# Reading a minibinder interface on a BrnT family toxin

A tryptophan on a beta strand is the landmark of this site on a BrnT family toxin from an unclassified Sphingobium. The site also takes in neighboring strands, loops and helices.

Target sequence: MRIEYDPSKRQKTLDARGLDFESIVMMFDRFHLIRTDERKDYGEVRYIMLGLLDERPVICVWTPRGDAIRVISMRIADDDEREIYWRELDRSR

Starting minibinder, 66 residues: QEYEEAEIEVEIDGEIKKVPAKRLKNSDLPLFLADLDGKWVPVFIPKNKKSIPRKNKKGEWYVVQQ

Predicted complex (target, then binder):
Amino acid sequence: MRIEYDPSKRQKTLDARGLDFESIVMMFDRFHLIRTDERKDYGEVRYIMLGLLDERPVICVWTPRGDAIRVISMRIADDDEREIYWRELDRSR
Amino acid sequence: QEYEEAEIEVEIDGEIKKVPAKRLKNSDLPLFLADLDGKWVPVFIPKNKKSIPRKNKKGEWYVVQQ
């Protein structure tokens, strides 16, 4: 699986939040929740993933591009999102 | 983007069921859109996992992996 992104946005997110877009590959191998991003018409289908990096819940927005995943944004989940993550993981067991 | 027909297994009420799906043509990504109640619900299927469709409090479908 190949990862694509805007290099400037990747670097800004890494500097500001300590999150690397390349790490999305690890999120797909852990428990995760995915929904379609319907907040606006982006001209493409975008997905919102609530997953796990370094044992912390993370929100990642991405879109498929052929055999690649293009990462749009990545941030630490807020308190409500973290609660959802752990609750749904517990229910999945 | 062009889609092709597919089928995936999901767990509903403790039973494995086959549901209609679609996937991107010419893509090896294990990404599917499953037809759940007439809505296309995204599912990314890592190997050796099962998919469980669920609804949130707002009635929106999502899928969890086990």

Every structure and binding outcome here is predicted by computation, and none has been measured. Each variant makes one edit to the binder and is compared with the baseline, the best design so far.

## Binder loops and the paired strand

Problem: How does histidine in place of Ser27, in a binder loop, fare?

Solution: It comes out far behind in the prediction. Serine hydrogen-bonds to the backbone of target Gly66, whereas the variant cannot be placed reliably on the target. The ring may be too bulky for this meeting of loops.

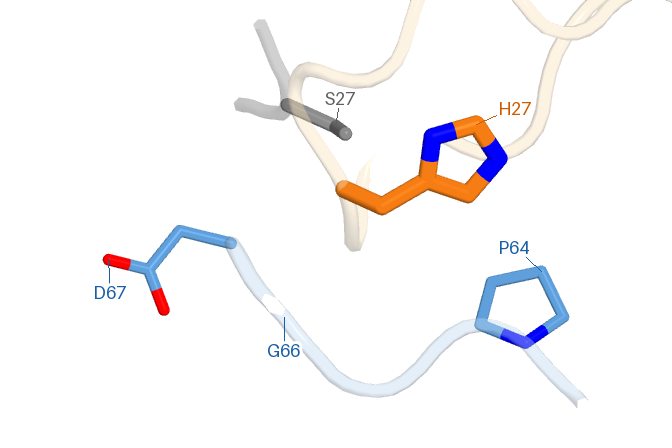
Histidine (orange) in place of Ser27 (gray), with target Pro64, Gly66 and Asp67 (blue). Here and below, any dashes link polar atoms that lie close in one sampled model; the text follows the consensus of the predictions, so the two can differ.

Problem: What follows from lysine in place of Ile45, in another loop?

Solution: The edit is computed to be favorable and joins the baseline. Neither residue makes a steady contact with the target, so the contacts do not explain the gain.

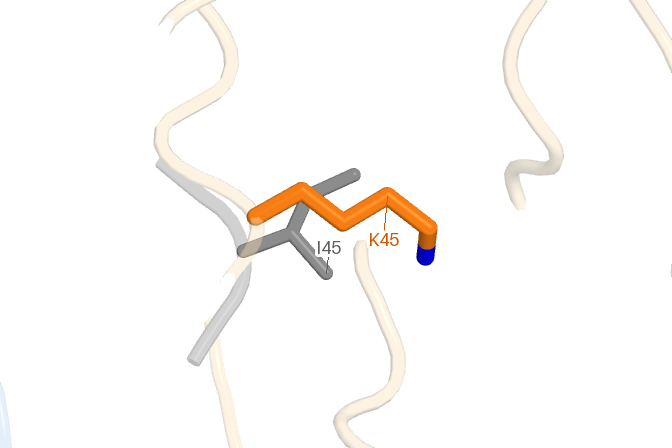
Lysine in place of Ile45, with no target residue near enough to draw.

Problem: What about aspartate in place of Ser27?

Solution: This is a far poorer predicted binder. Where serine bonds to the backbone of target Gly66, aspartate yields no dependable binding arrangement. Its greater size may be responsible, perhaps compounded by repulsion from target Asp67.

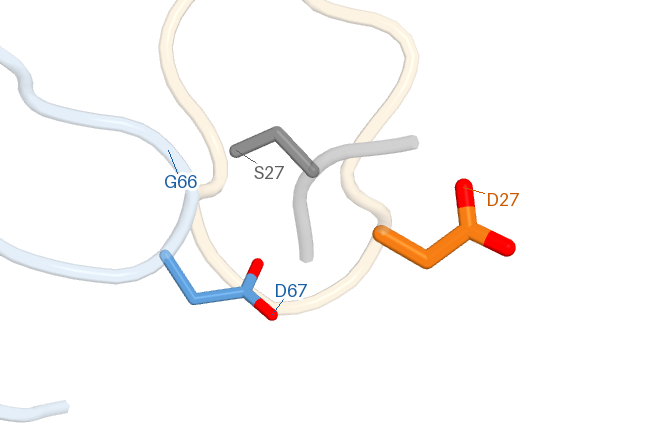
Aspartate in place of Ser27, overlaid on the earlier design's pose, with target Gly66 and Asp67.

Problem: How does threonine in place of Gln65, on the sixth strand, compare?

Solution: It comes out far ahead in the prediction and is carried forward. Either residue rests against target His32 and pairs with it backbone to backbone. Threonine's branched side chain favors strand geometry and may steady that pairing. Elsewhere, binder Phe44 gains contact with target Met1 and binder Arg54 bonds to target Ser92, while binder Leu29 leaves target Pro64.

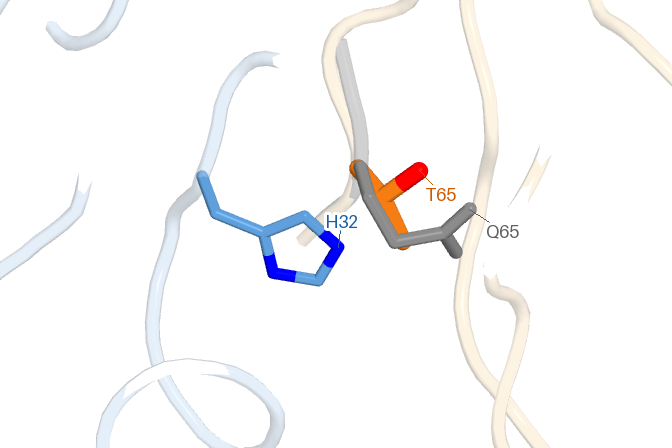
Threonine in place of Gln65, with target His32.

## The hydrophobic patch and the target helix

Problem: What does tryptophan in place of Leu31, on the third strand, do?

Solution: The variant is expected to be a much weaker binder. Leucine nestles against target Tyr47, Trp62 and Pro64, but with tryptophan no convincing complex emerges. The patch probably lacks room for a double ring, however hydrophobic.

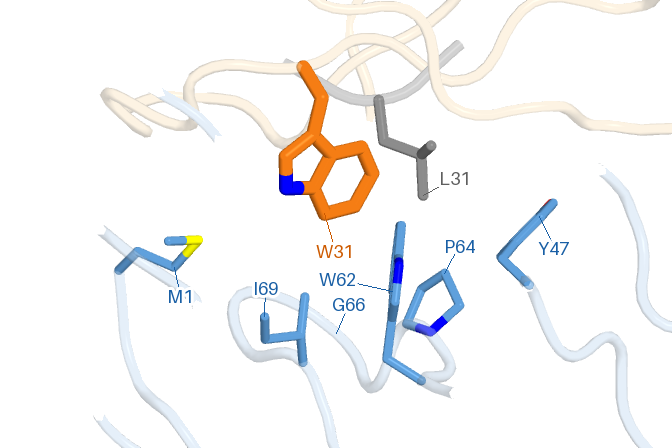
Tryptophan in place of Leu31, with target residues including Tyr47, Trp62 and Pro64.

Problem: How does tryptophan in place of Arg54, on the fifth strand, fare?

Solution: It is computed to be strongly unfavorable. Arginine forms a salt bridge with target Glu88, hydrogen-bonds to target Ser92 and lies along target Arg91 despite their like charges. Tryptophan keeps only the packing, and binder Tyr62 also loses its bond to target Glu88. These polar links seem to outweigh any relief from repulsion.

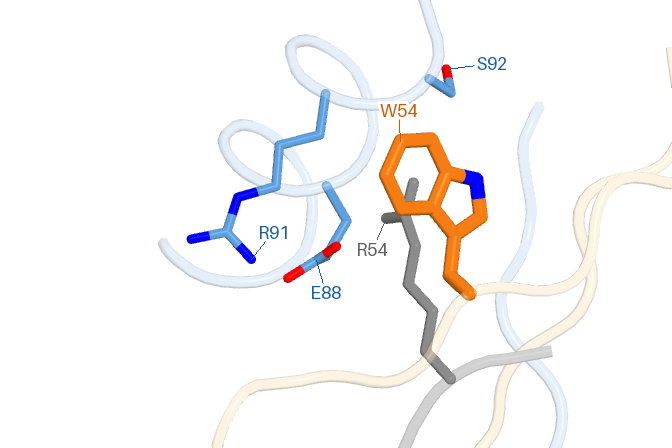
Tryptophan in place of Arg54, with target Glu88, Arg91 and Ser92.

## The amino terminus and the sixth strand

Problem: What is the effect of valine in place of Gln1, at the start of the chain?

Solution: The prediction is about level, and the baseline stands. Glutamine only grazes target Pro64 in this baseline and valine makes no lasting contact, so little appears to be at stake.

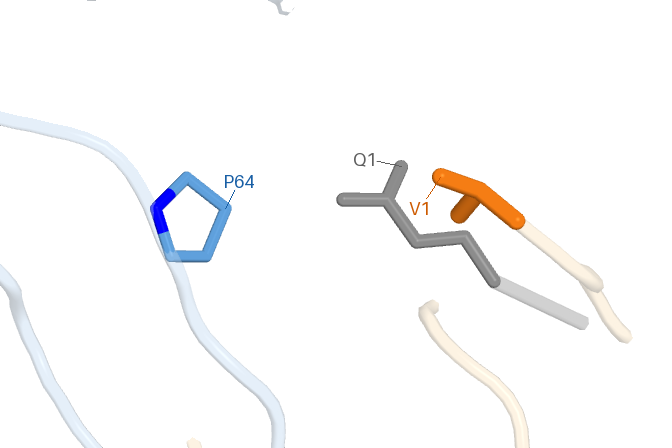
Valine in place of Gln1, with target Pro64.

Problem: What happens with histidine in place of Tyr62, on the sixth strand?

Solution: A much poorer predicted binder results. Tyrosine presses against target Leu33 and Glu88 and hydrogen-bonds to the glutamate. Histidine retains only the leucine contact, probably because it is too short to reach the carboxylate. New packing by binder Leu29 and Phe44 does not compensate.

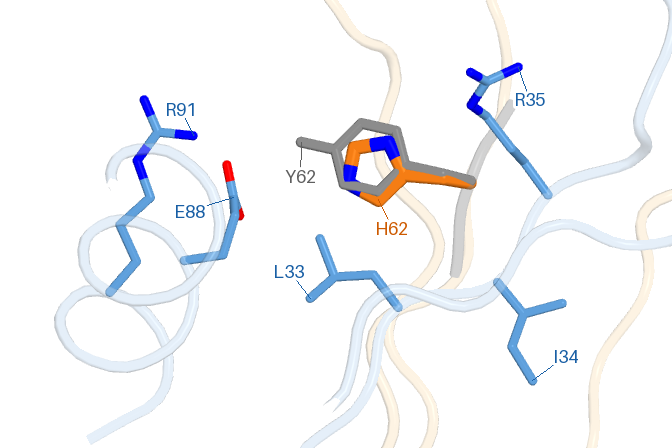
Histidine in place of Tyr62, with target residues including Leu33 and Glu88.

Problem: On the same strand, how does glutamine in place of Glu60 compare?

Solution: This variant is a better predicted binder and becomes the baseline. Glutamate holds a negative charge near target Glu38, whereas the neutral glutamine just brushes it. Removing repulsion while keeping the shape is the likely benefit, even though binder Phe44 loses contact with target Met1.

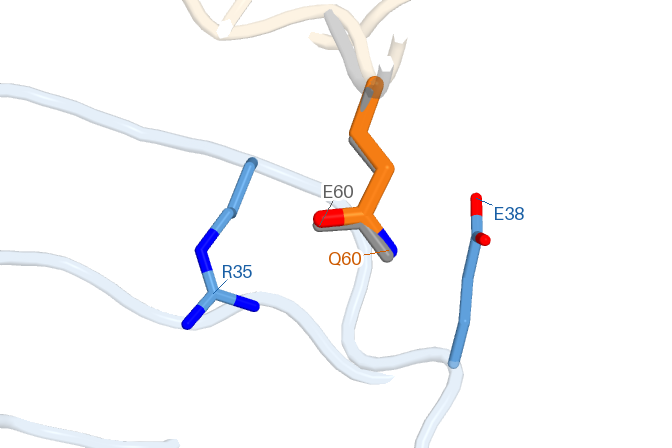
Glutamine in place of Glu60, with target Arg35 and Glu38.

## Around the target's glycine turn

Problem: What does isoleucine in place of Leu24, on the second strand, do?

Solution: Predicted binding is essentially unchanged, so leucine stays. Leucine lies against target Pro64, and isoleucine keeps that contact while also reaching target Gly66. The extra contact brings no evident advantage.

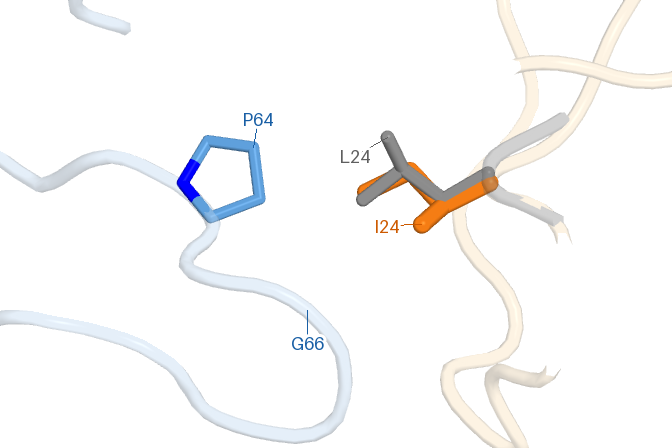
Isoleucine in place of Leu24, with target Pro64 and Gly66.

Problem: How does asparagine in place of Ser27 fare?

Solution: It falls far behind in the prediction. Asparagine preserves the hydrogen bond to the backbone of target Gly66, but binder Asp28 loses its backbone bond to target Asp67, and binder Gln1 loses a bond to target Pro64. As with histidine and aspartate, a side chain larger than serine may push the loop out of position.

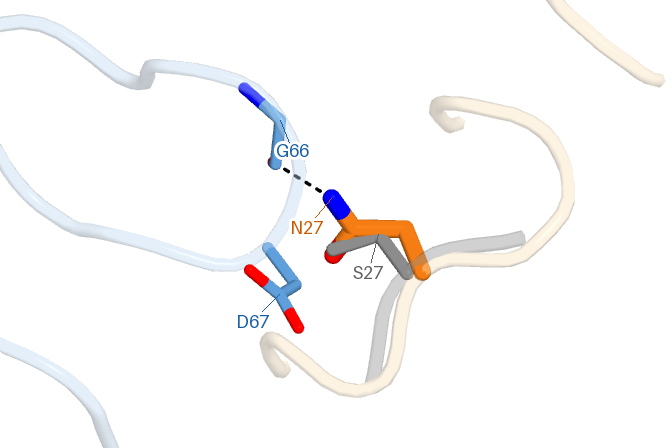
Asparagine in place of Ser27, with target Gly66 and Asp67.

Problem: With Thr65 and Gln60 now in the binder, what does aspartate in place of Ser27 do?

Solution: Again it is computed to be highly unfavorable. Serine's bond to target Gly66 gives way to a complex too uncertain to interpret. The gains elsewhere apparently do not make this loop more tolerant.

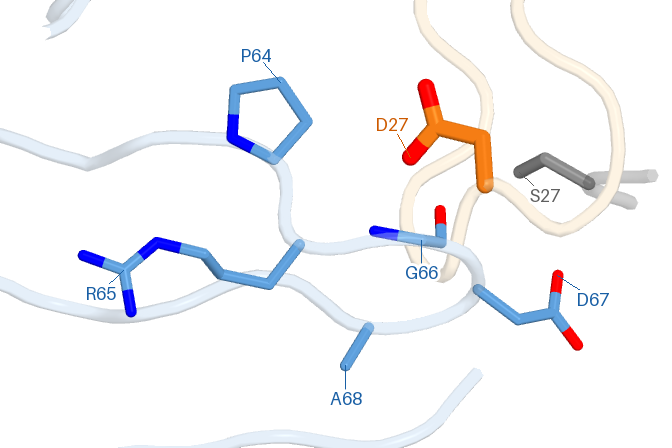
Aspartate in place of Ser27, overlaid on the earlier design's pose, with target Pro64 through Ala68.

## The target's sheet and adjoining helix

Problem: What follows from threonine in place of the binder's Leu33, on the third strand?

Solution: The variant is expected to be a weaker binder. Both side chains only skim target Tyr47, but binder Phe44 loses its backbone hydrogen bond to target His32. Leucine may support the surrounding binder structure better than the smaller, more polar threonine.

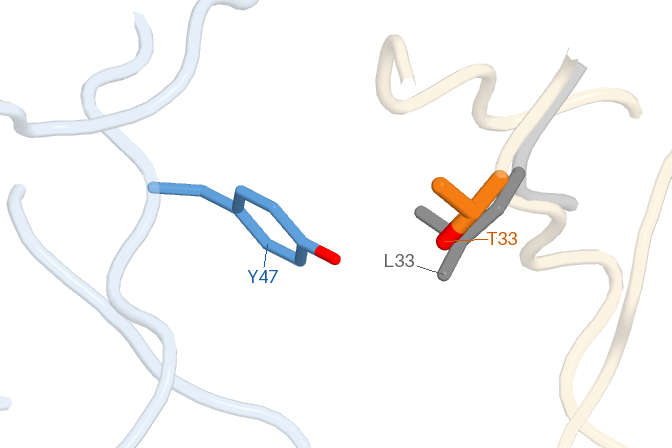
Threonine in place of binder Leu33, with target Tyr47.

Problem: How does phenylalanine in place of Arg54 compare?

Solution: It is a far poorer predicted binder. The ring settles against target Leu33 and Glu88 but cannot reproduce arginine's salt bridge or its bond to target Ser92. Binder Tyr62 also loses its hold on target Glu88. As with tryptophan, aromatic packing seems a poor substitute for this polar network.

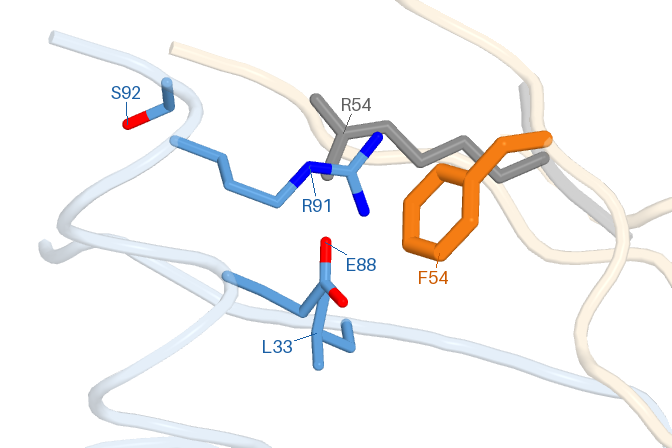
Phenylalanine in place of Arg54, with target Leu33, Glu88, Arg91 and Ser92.

Problem: What about arginine in place of Tyr62?

Solution: The prediction puts it far behind. Arginine could in principle pair with target Glu88, but it lies against target Arg35, close to target Arg87 as well. Losing tyrosine's contacts with target Leu33 and Glu88 probably hurts, and the clustered positive charges may add to the cost.

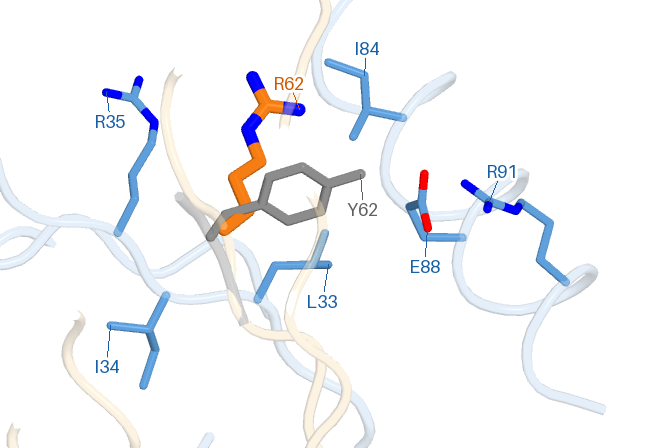
Arginine in place of Tyr62, with target residues including Leu33, Arg35 and Glu88.

## The binder's second strand

Problem: What is the effect of threonine in place of Leu24?

Solution: The edit is computed to be roughly neutral and is not kept. Leucine's packing against target Pro64 gives way to a glancing contact with target Gly66, while binder Gln60 gains a hydrogen bond to target Glu38. Together with the isoleucine variant, this suggests a tolerant position.

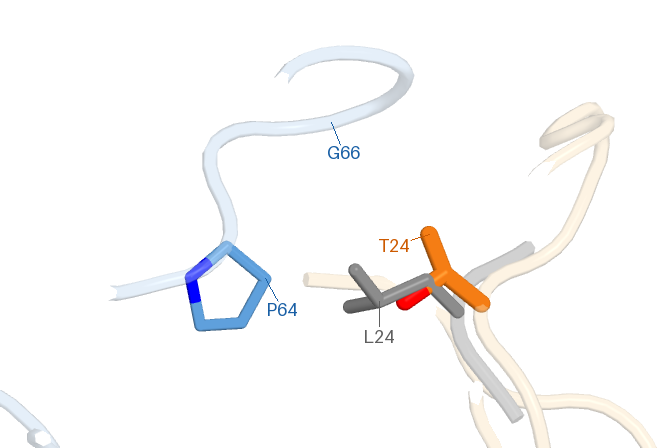
Threonine in place of Leu24, with target Pro64 and Gly66.

## Along the paired strands

Problem: How does tryptophan in place of Tyr62 fare?

Solution: A much weaker binder is expected. Tryptophan spreads over target Leu33, Ile34, Arg35 and Leu50 but gives up target Glu88, and binder Phe44 loses its backbone bond to target His32. Histidine and arginine also miss the glutamate, which suggests that tyrosine's reach and hydroxyl matter more than broad packing.

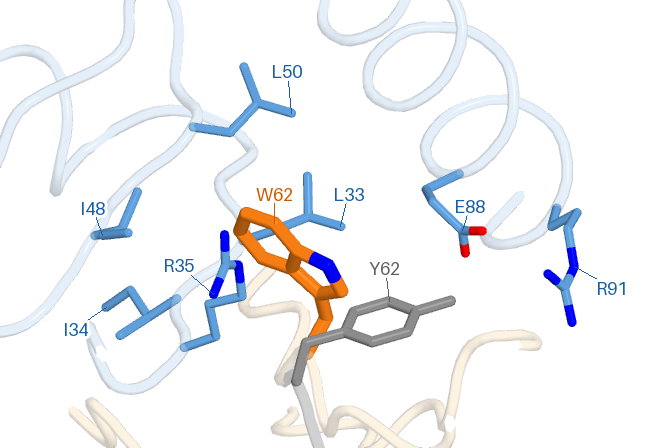
Tryptophan in place of Tyr62, with target residues including Leu33, Ile34, Arg35, Leu50 and Glu88.

Problem: What does alanine in place of Val63, on the sixth strand, do?

Solution: It is computed to be very unfavorable. Valine's backbone hydrogen-bonds to that of target Ile34. Alanine loses this bond and touches target Phe31 instead, and the bond from binder Phe44 to target His32 also disappears. Alanine's weaker preference for strands may let the pairing slip.

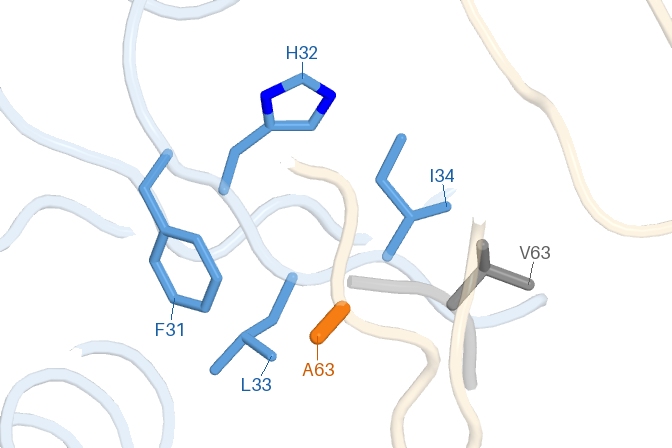
Alanine in place of Val63, with target Phe31, His32, Leu33 and Ile34.

Problem: How does serine in place of Thr65 compare?

Solution: Serine comes out behind in the prediction, so threonine stays. The backbone pairing and packing with target His32 persist, but binder Phe44 loses its own bond to that residue. Since both serine and glutamine trail threonine, branching next to the backbone is plausibly the useful feature.

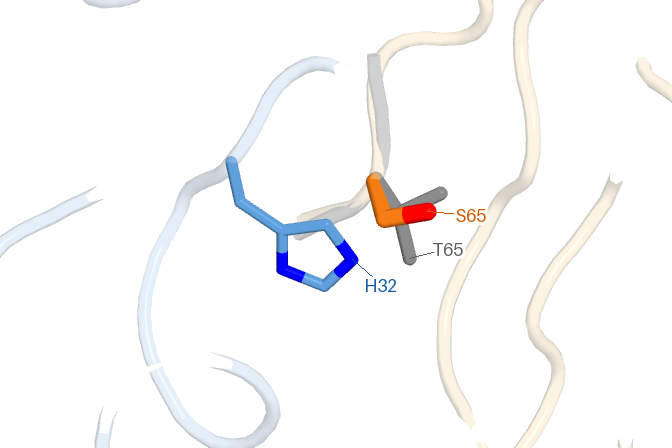
Serine in place of Thr65, with target His32.

## The whole interface

The best design carries lysine in place of Ile45, glutamine in place of Glu60 and threonine in place of Gln65. It is a far better predicted binder than the starting design, and its interface is modelled with confidence.

Final sequence: QEYEEAEIEVEIDGEIKKVPAKRLKNSDLPLFLADLDGKWVPVFKPKNKKSIPRKNKKGQWYVVTQ

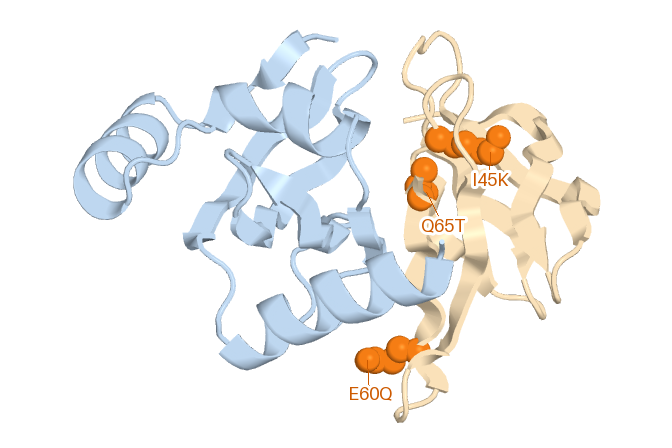
The final complex, with the target pale blue, the binder pale orange and side chains that differ from the start as orange spheres.

The predictions favor a binder that pairs a strand with target His32 through Ile34, using side chains branched next to the backbone, as in Val63 and Thr65. At the helix, they favor binder Arg54 and Tyr62 engaging target Glu88 through a salt bridge and a hydrogen bond. Binder Ser27 supplies a small polar side chain for the turn at target Gly66, and binder Leu31 a medium-sized hydrophobic one for the patch around target Trp62.

Elsewhere on the binder, the predictions prefer neutral glutamine to glutamate at position 60, leucine to threonine at 33 and, for unclear reasons, lysine to isoleucine at 45. Positions 1 and 24 tolerate the edits tried. The predictions argue against enlarging Ser27 or Leu31, removing branching from the paired strand, placing negative charge beside target Glu38, or trading the polar links to target Glu88 for aromatic bulk.